A nanobody against a Micromonosporaceae COQ10 START domain protein

The surface that the nanobody covered on the Coenzyme Q-binding protein COQ10 START domain-containing protein, from Micromonosporaceae, comprised strands, adjoining loops and one side of a helix. All structures and binding outcomes here came from computation, and none was measured.

Target sequence: MRTIQVAARTTLSADAAFDRIKRLEDEWTLPFRGGSIHWRQRSEQAPTERRVSFTQTTGDFRSLSGAWRAMPTSEGCEVLVDLTYDVGVPIYDRILDPLIERVLARAVRTTVAGF

Starting nanobody: QVQLVESGGGLVQAGDSLRLSCAASGRISDDFVLGWFRQAPGKERERVASIHWGSGSTDYADSVKGRFTISRDNAKRTLYLQMNTLKPEDTAVYYCAAAHFGPFKYWGQGTQVTVSS

Residues were numbered sequentially along each chain, without an antibody numbering scheme. Initially, the nanobody's CDR3 loop lay along the target strand from Glu27 to Thr29, while framework residues Glu44 and Arg45 formed salt bridges with target Arg40 and Glu25. Every mutation was in the nanobody, and each design was compared with the baseline, the best design up to that point.

1. The first design combined p.Leu34Phe in CDR1 with p.His100Tyr in CDR3. Leu34 had no steady target contact, and His100 only grazed target Thr110. The pair was predicted to be helpful and became the baseline. Phe34 also lacked steady contact, but Tyr100 packed against Thr110 and hydrogen-bonded to target Arg106, which lost its salt bridge with nanobody Asp31. Tyrosine's longer reach plausibly mattered, although neither mutation was tested alone.

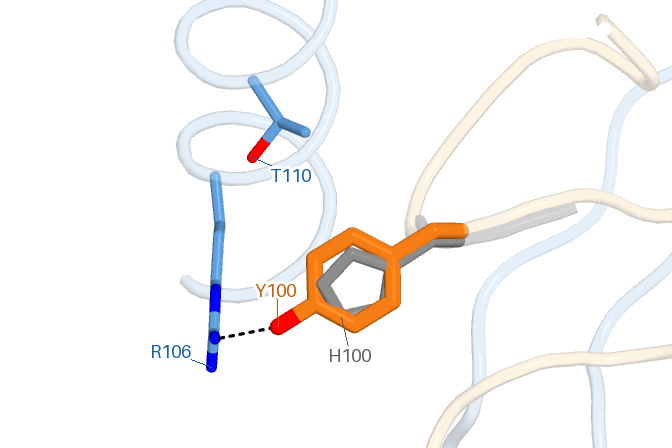
Position 100 in p.His100Tyr, with the old side chain gray, the new one orange, and target Arg106 and Thr110 blue. Each close-up shows one of several predicted models, with close polar atoms joined by dashes; the text follows the consensus of the predictions, so the two can differ.

2. With p.Tyr100Ile, an aliphatic side chain replaced the ring that touched target Arg106 and Thr110. This was predicted to be very harmful. No reliable binding arrangement emerged. Isoleucine branches at its beta carbon, next to the backbone, and may have distorted CDR3.

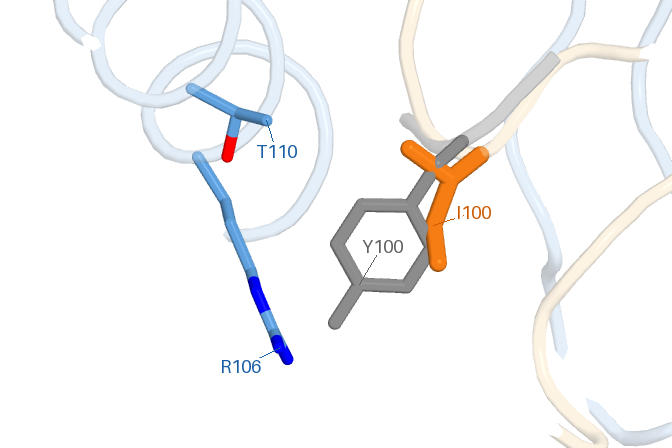
The mutation p.Tyr100Ile, overlaid on the earlier pose, beside target Arg106 and Thr110.

3. Next came p.His52Tyr, p.Phe101Met and p.Pro103His. His52, in CDR2, brushed target Pro31, Gly34 and Gly35. Phe101 rested on target Pro31, Val103, Arg106 and Thr110, and Pro103 on target Trp28. The combination was predicted to be severely harmful, and the nanobody could not be placed with confidence. Losing proline's rigidity was one possible cause among several.

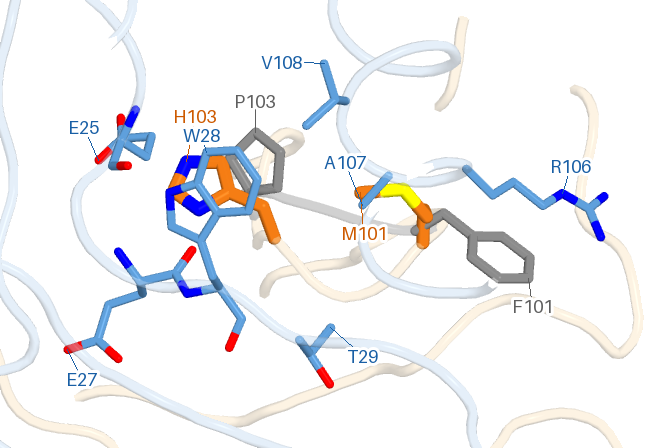
The mutations p.Phe101Met and p.Pro103His, overlaid on the earlier pose, near target Trp28, Thr29 and Arg106.

4. Consecutive CDR3 residues changed in p.Gly102Asp, p.Pro103Val and p.Phe104Lys. Gly102 and Phe104 made backbone-to-backbone hydrogen bonds with target Thr29 and Glu27, respectively. Pro103 lay against target Trp28, and Phe104 against Glu27, Trp28 and Thr29. The change was predicted to be very harmful. No dependable complex was obtained, perhaps because the loop lost the shape needed to pair with the strand.

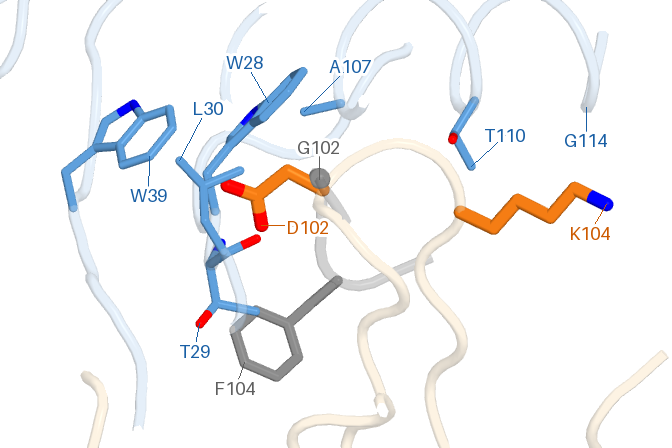
The mutations p.Gly102Asp and p.Phe104Lys, overlaid on the earlier pose, near target Trp28, Thr29 and Thr110.

5. The mutation p.Phe101Leu removed the ring lying on target Pro31, Val103, Arg106 and Thr110. It was predicted to be harmful. Leucine kept these contacts except Val103. Its shape may have fitted less well, though this did not establish that Val103 was essential.

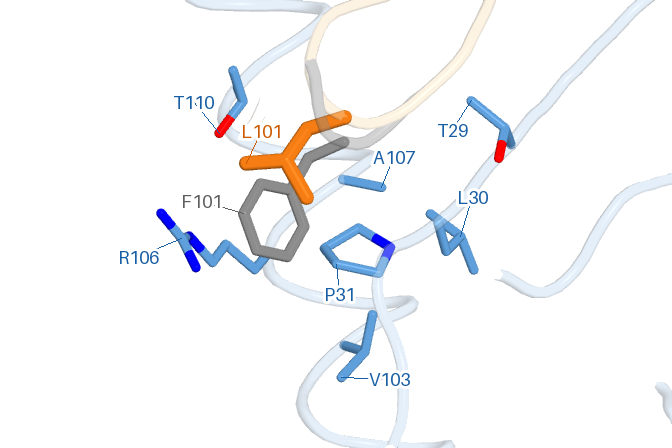
The mutation p.Phe101Leu among target Pro31, Val103, Arg106 and Thr110.

6. In CDR2, p.His52Asn replaced the histidine that skimmed target Pro31, Gly34 and Gly35. Predicted to be helpful, it joined the baseline. Asn52 touched the same residues and target Ser36, all lightly. A small amide may have suited this glycine-rich loop, but the contacts offered little explanation.

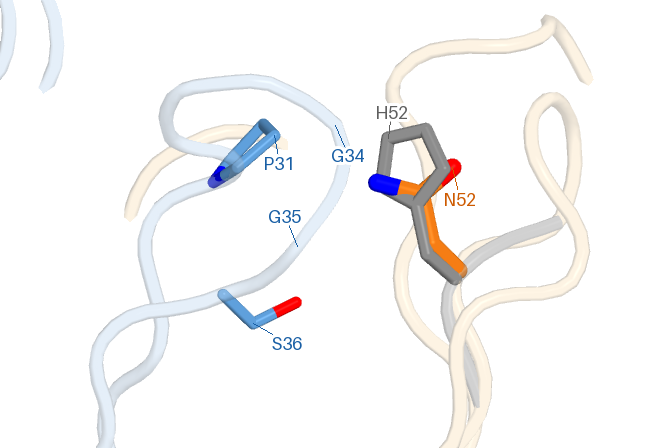
The mutation p.His52Asn beside target Pro31, Gly34, Gly35 and Ser36.

7. The mutation p.Ser50Ala deleted the CDR2 hydroxyl that hydrogen-bonded to target His38. The loss was predicted to be severely harmful. No credible placement remained. Because so little else had changed, the hydroxyl probably helped anchor the nanobody.

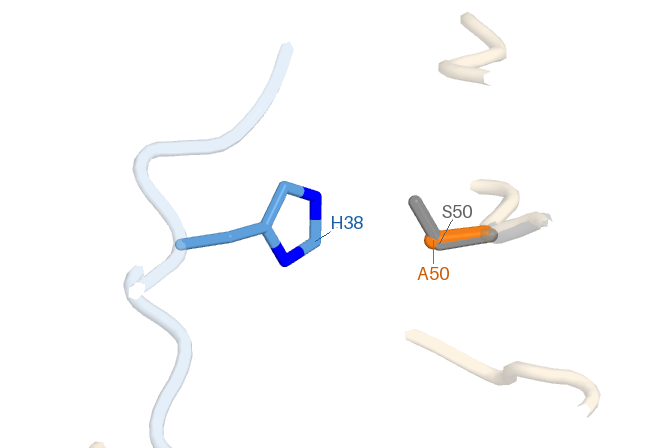
The mutation p.Ser50Ala, overlaid on the earlier pose, opposite target His38.

8. With p.Tyr100Asp, an acid replaced the tyrosine that bonded to target Arg106 and packed on Thr110. This was predicted to be harmless, with no clear gain, so Tyr100 stayed. Asp100 only grazed Thr110, and nanobody Phe101 lost its packing there. Elsewhere, nanobody Val33 packed against target Pro31, Asn52 hydrogen-bonded to target Ser36, and Ser57 to the backbone of target Gly34. These gains may have offset the losses. Position 100 evidently did not require a ring.

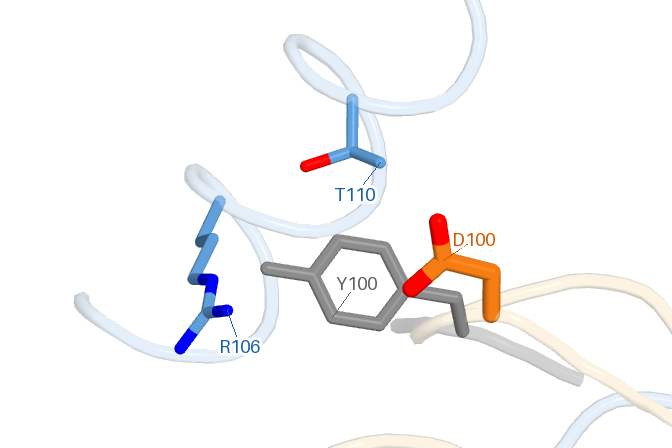
The mutation p.Tyr100Asp beside target Arg106 and Thr110.

9. This design carried p.Asp59Gly, p.Pro103Tyr and p.Phe104Asn. Asp59, in CDR2, brushed target His38, while Pro103 and Phe104 lay along the Glu27 to Thr29 strand. Together the mutations were predicted to be very harmful. Gly59 made no steady contact, whereas Tyr103 spread across target Leu24, Glu25, Trp28 and Thr111. Asn104 retained its Glu27 contacts and hydrogen-bonded to Thr29, but left Trp28. Nanobody Ser50 lost its bond to His38. New packing, including some by nanobody Val33 and Ala99, apparently could not compensate.

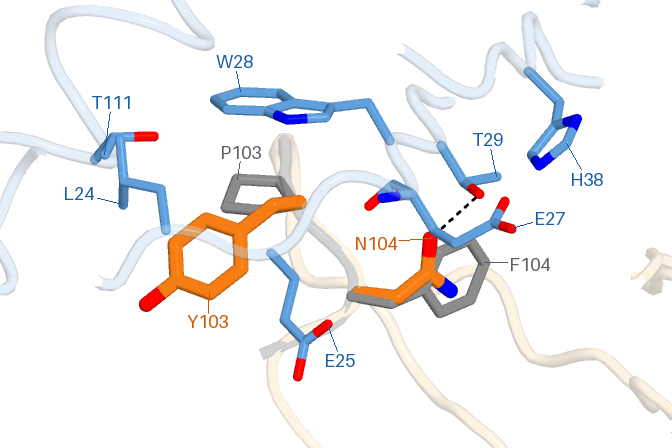
The mutations p.Phe104Asn and p.Pro103Tyr near target Glu27, Trp28, Thr29 and His38.

10. The mutations p.Val33Leu and p.Ser50Asn enlarged a CDR1 residue resting on target Thr29 and the serine bonded to target His38. The pair was predicted to be strongly harmful. Leu33 touched target Thr29, Leu30, Pro31 and Ser36, and Asn50 bonded to Ser36 instead of His38. Either crowding or the redirected bond could have been responsible.

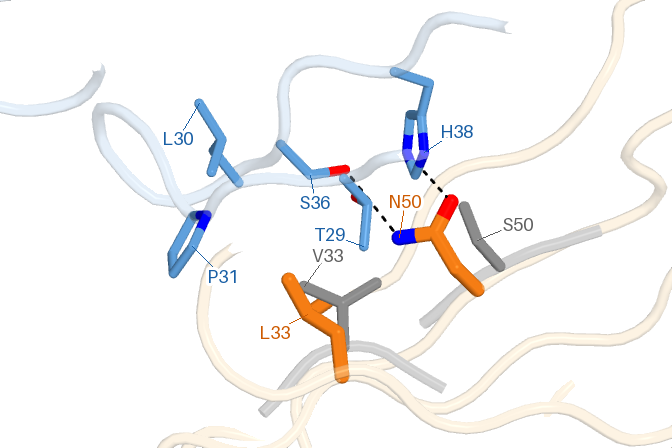
The mutations p.Val33Leu and p.Ser50Asn near target Thr29, Pro31, Ser36 and His38.

11. On its own, p.Val33His put a polar ring where valine had met target Thr29. It was predicted to be very harmful. His33 packed against Thr29, Pro31 and Ser36 of the target. As with leucine, broader contact accompanied a poorer result, suggesting that the space suited a compact residue.

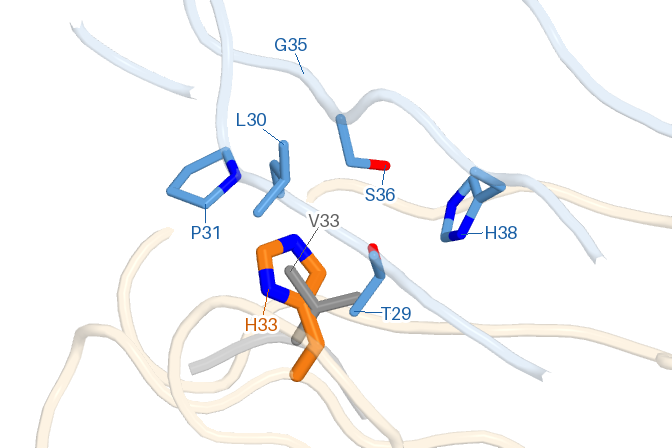
The mutation p.Val33His beside target Thr29, Pro31 and Ser36.

12. Another design joined p.Asn52Ser, p.Tyr100Val and p.Pro103Ser. Asn52 lightly touched the target loop around Gly35, Tyr100 engaged target Arg106 and Thr110, and Pro103 met target Trp28. The set was predicted to be severely harmful. Its position on the target was unresolved. Beta branching at 100 and loss of the proline were both plausible causes.

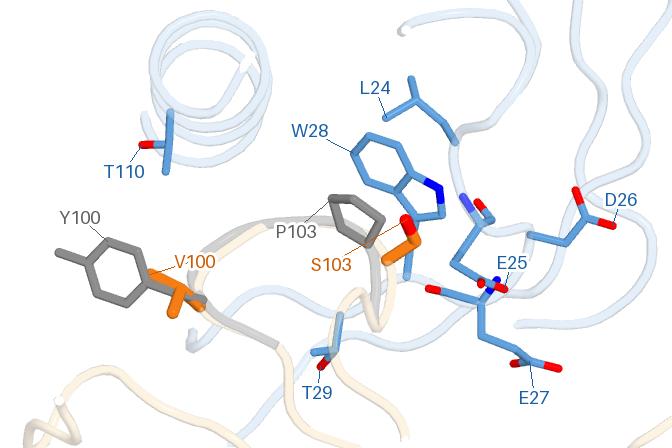
The mutations p.Tyr100Val and p.Pro103Ser, overlaid on the earlier pose, near target Trp28 and Thr110.

13. The mutations p.Asp59Lys, p.Phe101Val and p.Phe104Tyr came together. Asp59 grazed target His38, Phe101 now lay on target Pro31, Arg106 and Thr110, and Phe104 bonded and packed along the Glu27 to Thr29 strand. This combination was predicted to be helpful and became the baseline. Lys59 formed a salt bridge with target Asp60 and a hydrogen bond to the backbone of target Ser36. Val101 kept Pro31 and Arg106, exchanging Thr110 for Ala107. Tyr104 preserved the strand contacts while adding packing and a hydrogen bond at His38. Nanobody Asn52 also settled against target Gly35. The new polar contacts were a likely benefit, but no mutation could be credited individually.

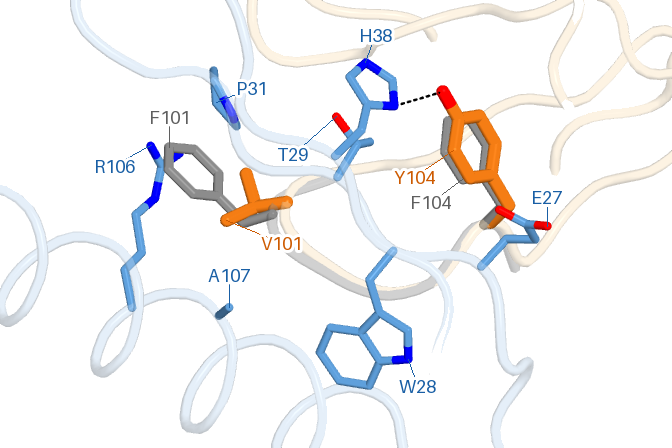
The mutations p.Phe101Val and p.Phe104Tyr among target Glu27, Trp28, Pro31, His38, Arg106 and Ala107.

14. Then came p.Val33Thr, p.Lys59Thr and p.Tyr100Trp. Val33 rested on target Thr29, Lys59 engaged target Ser36 and Asp60, and Tyr100 now packed only on target Thr110. The result was predicted to be harmful. Thr33 and Trp100 kept their predecessors' packing, and Thr33 added a hydrogen bond to Ser36, but Thr59 merely brushed target His38. Nanobody Asn52 lost its hold on target Gly35, and Arg45 its backbone bond to target Arg40. Removing lysine's charge and reach may have contributed.

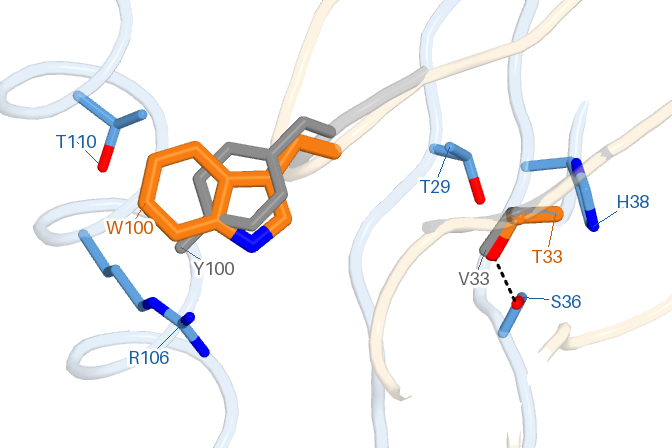
The mutations p.Val33Thr and p.Tyr100Trp near target Thr29, Ser36 and Thr110.

15. This design introduced p.Asp31Gln, p.Ser50Phe and p.Tyr104Asp. Asp31, in CDR1, touched target Pro31 and had regained its salt bridge with target Arg106. Ser50 and Tyr104 both bonded to target His38, and Tyr104 also lined the Glu27 to Thr29 strand. The mutations were predicted to be very harmful. Gln31 hydrogen-bonded to Arg106, and Phe50 packed on Thr29 and His38 without the hydrogen bond. Asp104 lost the strand contacts and approached target Glu25, which lost its salt bridge with nanobody Arg45. Charge repulsion and the missing His38 bonds probably outweighed gains such as a bridge from nanobody Arg47 to Glu27.

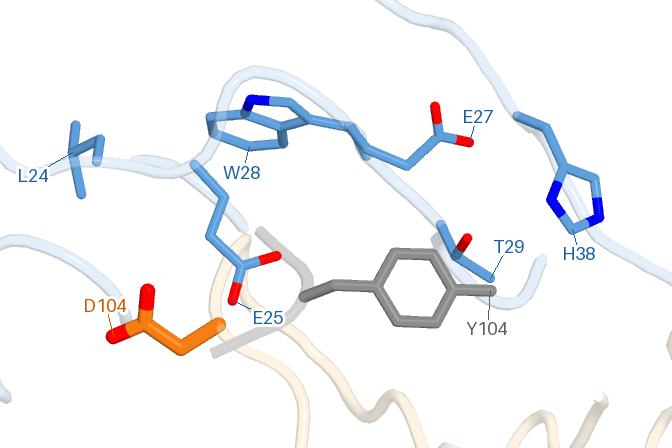
The mutation p.Tyr104Asp near target Glu25, Glu27, Trp28 and His38.

16. The mutations p.Asn52Arg, p.Pro103Ala and p.Tyr104Ser altered CDR2 and CDR3. Asn52 packed against target Gly35 and bonded to its backbone, Pro103 met target Trp28, and Tyr104 spanned the strand and His38. The change was predicted to be severely harmful. No trustworthy complex resulted. Arginine may have crowded the target loop, or the smaller CDR3 residues may have loosened the strand pairing.

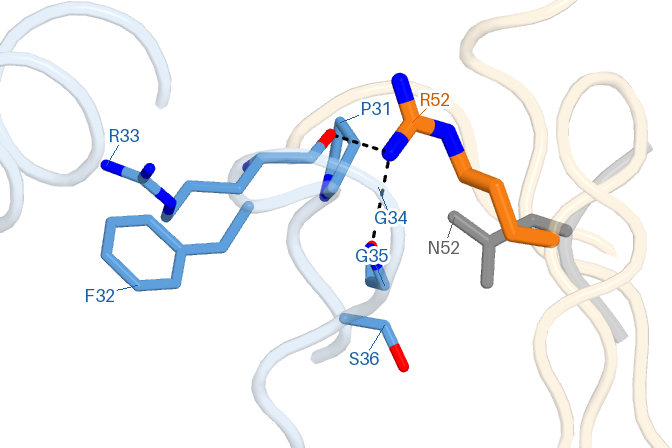
The mutation p.Asn52Arg, overlaid on the earlier pose, beside target Pro31, Gly34, Gly35 and Ser36.

Design 13 was the best overall, carrying p.Leu34Phe, p.His52Asn, p.Asp59Lys, p.His100Tyr, p.Phe101Val and p.Phe104Tyr. It was predicted to bind far better than the starting nanobody, with a confidently modelled interface.

Final nanobody: QVQLVESGGGLVQAGDSLRLSCAASGRISDDFVFGWFRQAPGKERERVASINWGSGSTKYADSVKGRFTISRDNAKRTLYLQMNTLKPEDTAVYYCAAAYVGPYKYWGQGTQVTVSS

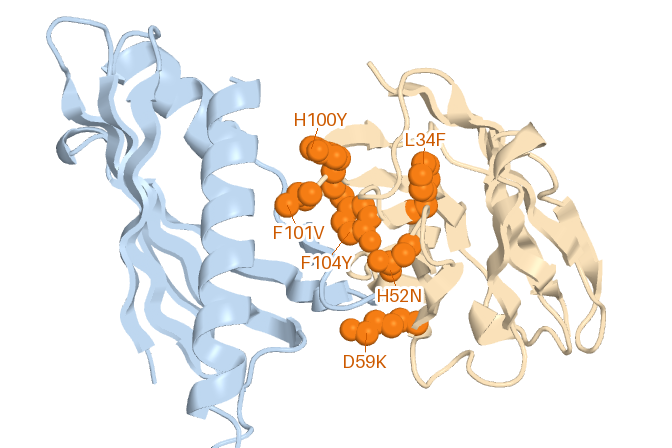
The whole final complex, with the target pale blue, the nanobody pale orange, and side chains differing from the start as orange spheres.

The predictions favored a nanobody that paired with the target's Glu27 to Thr29 strand through Gly102, Pro103 and an aromatic residue at 104, although these positions were only changed in combinations. They favored Ser50, joined by Tyr104, for hydrogen bonding to target His38, compact Val33 against target Thr29, and a small amide at 52 beside target Gly35. On the helix, the best design placed Tyr100 against target Thr110 and hydrophobic Val101 against target Arg106 and Ala107. Its salt bridges linked nanobody Asp31, Glu44, Arg45 and Lys59 to target Arg106, Arg40, Glu25 and Asp60, respectively.

The predictions argued against losing the hydroxyl at 50, adding bulk at 33, beta branching at 100 and leucine at 101. With less certainty, they also disfavored replacing Pro103 or putting an acid at 104, near target Glu25. Extra contacts alone did not ensure better predicted binding.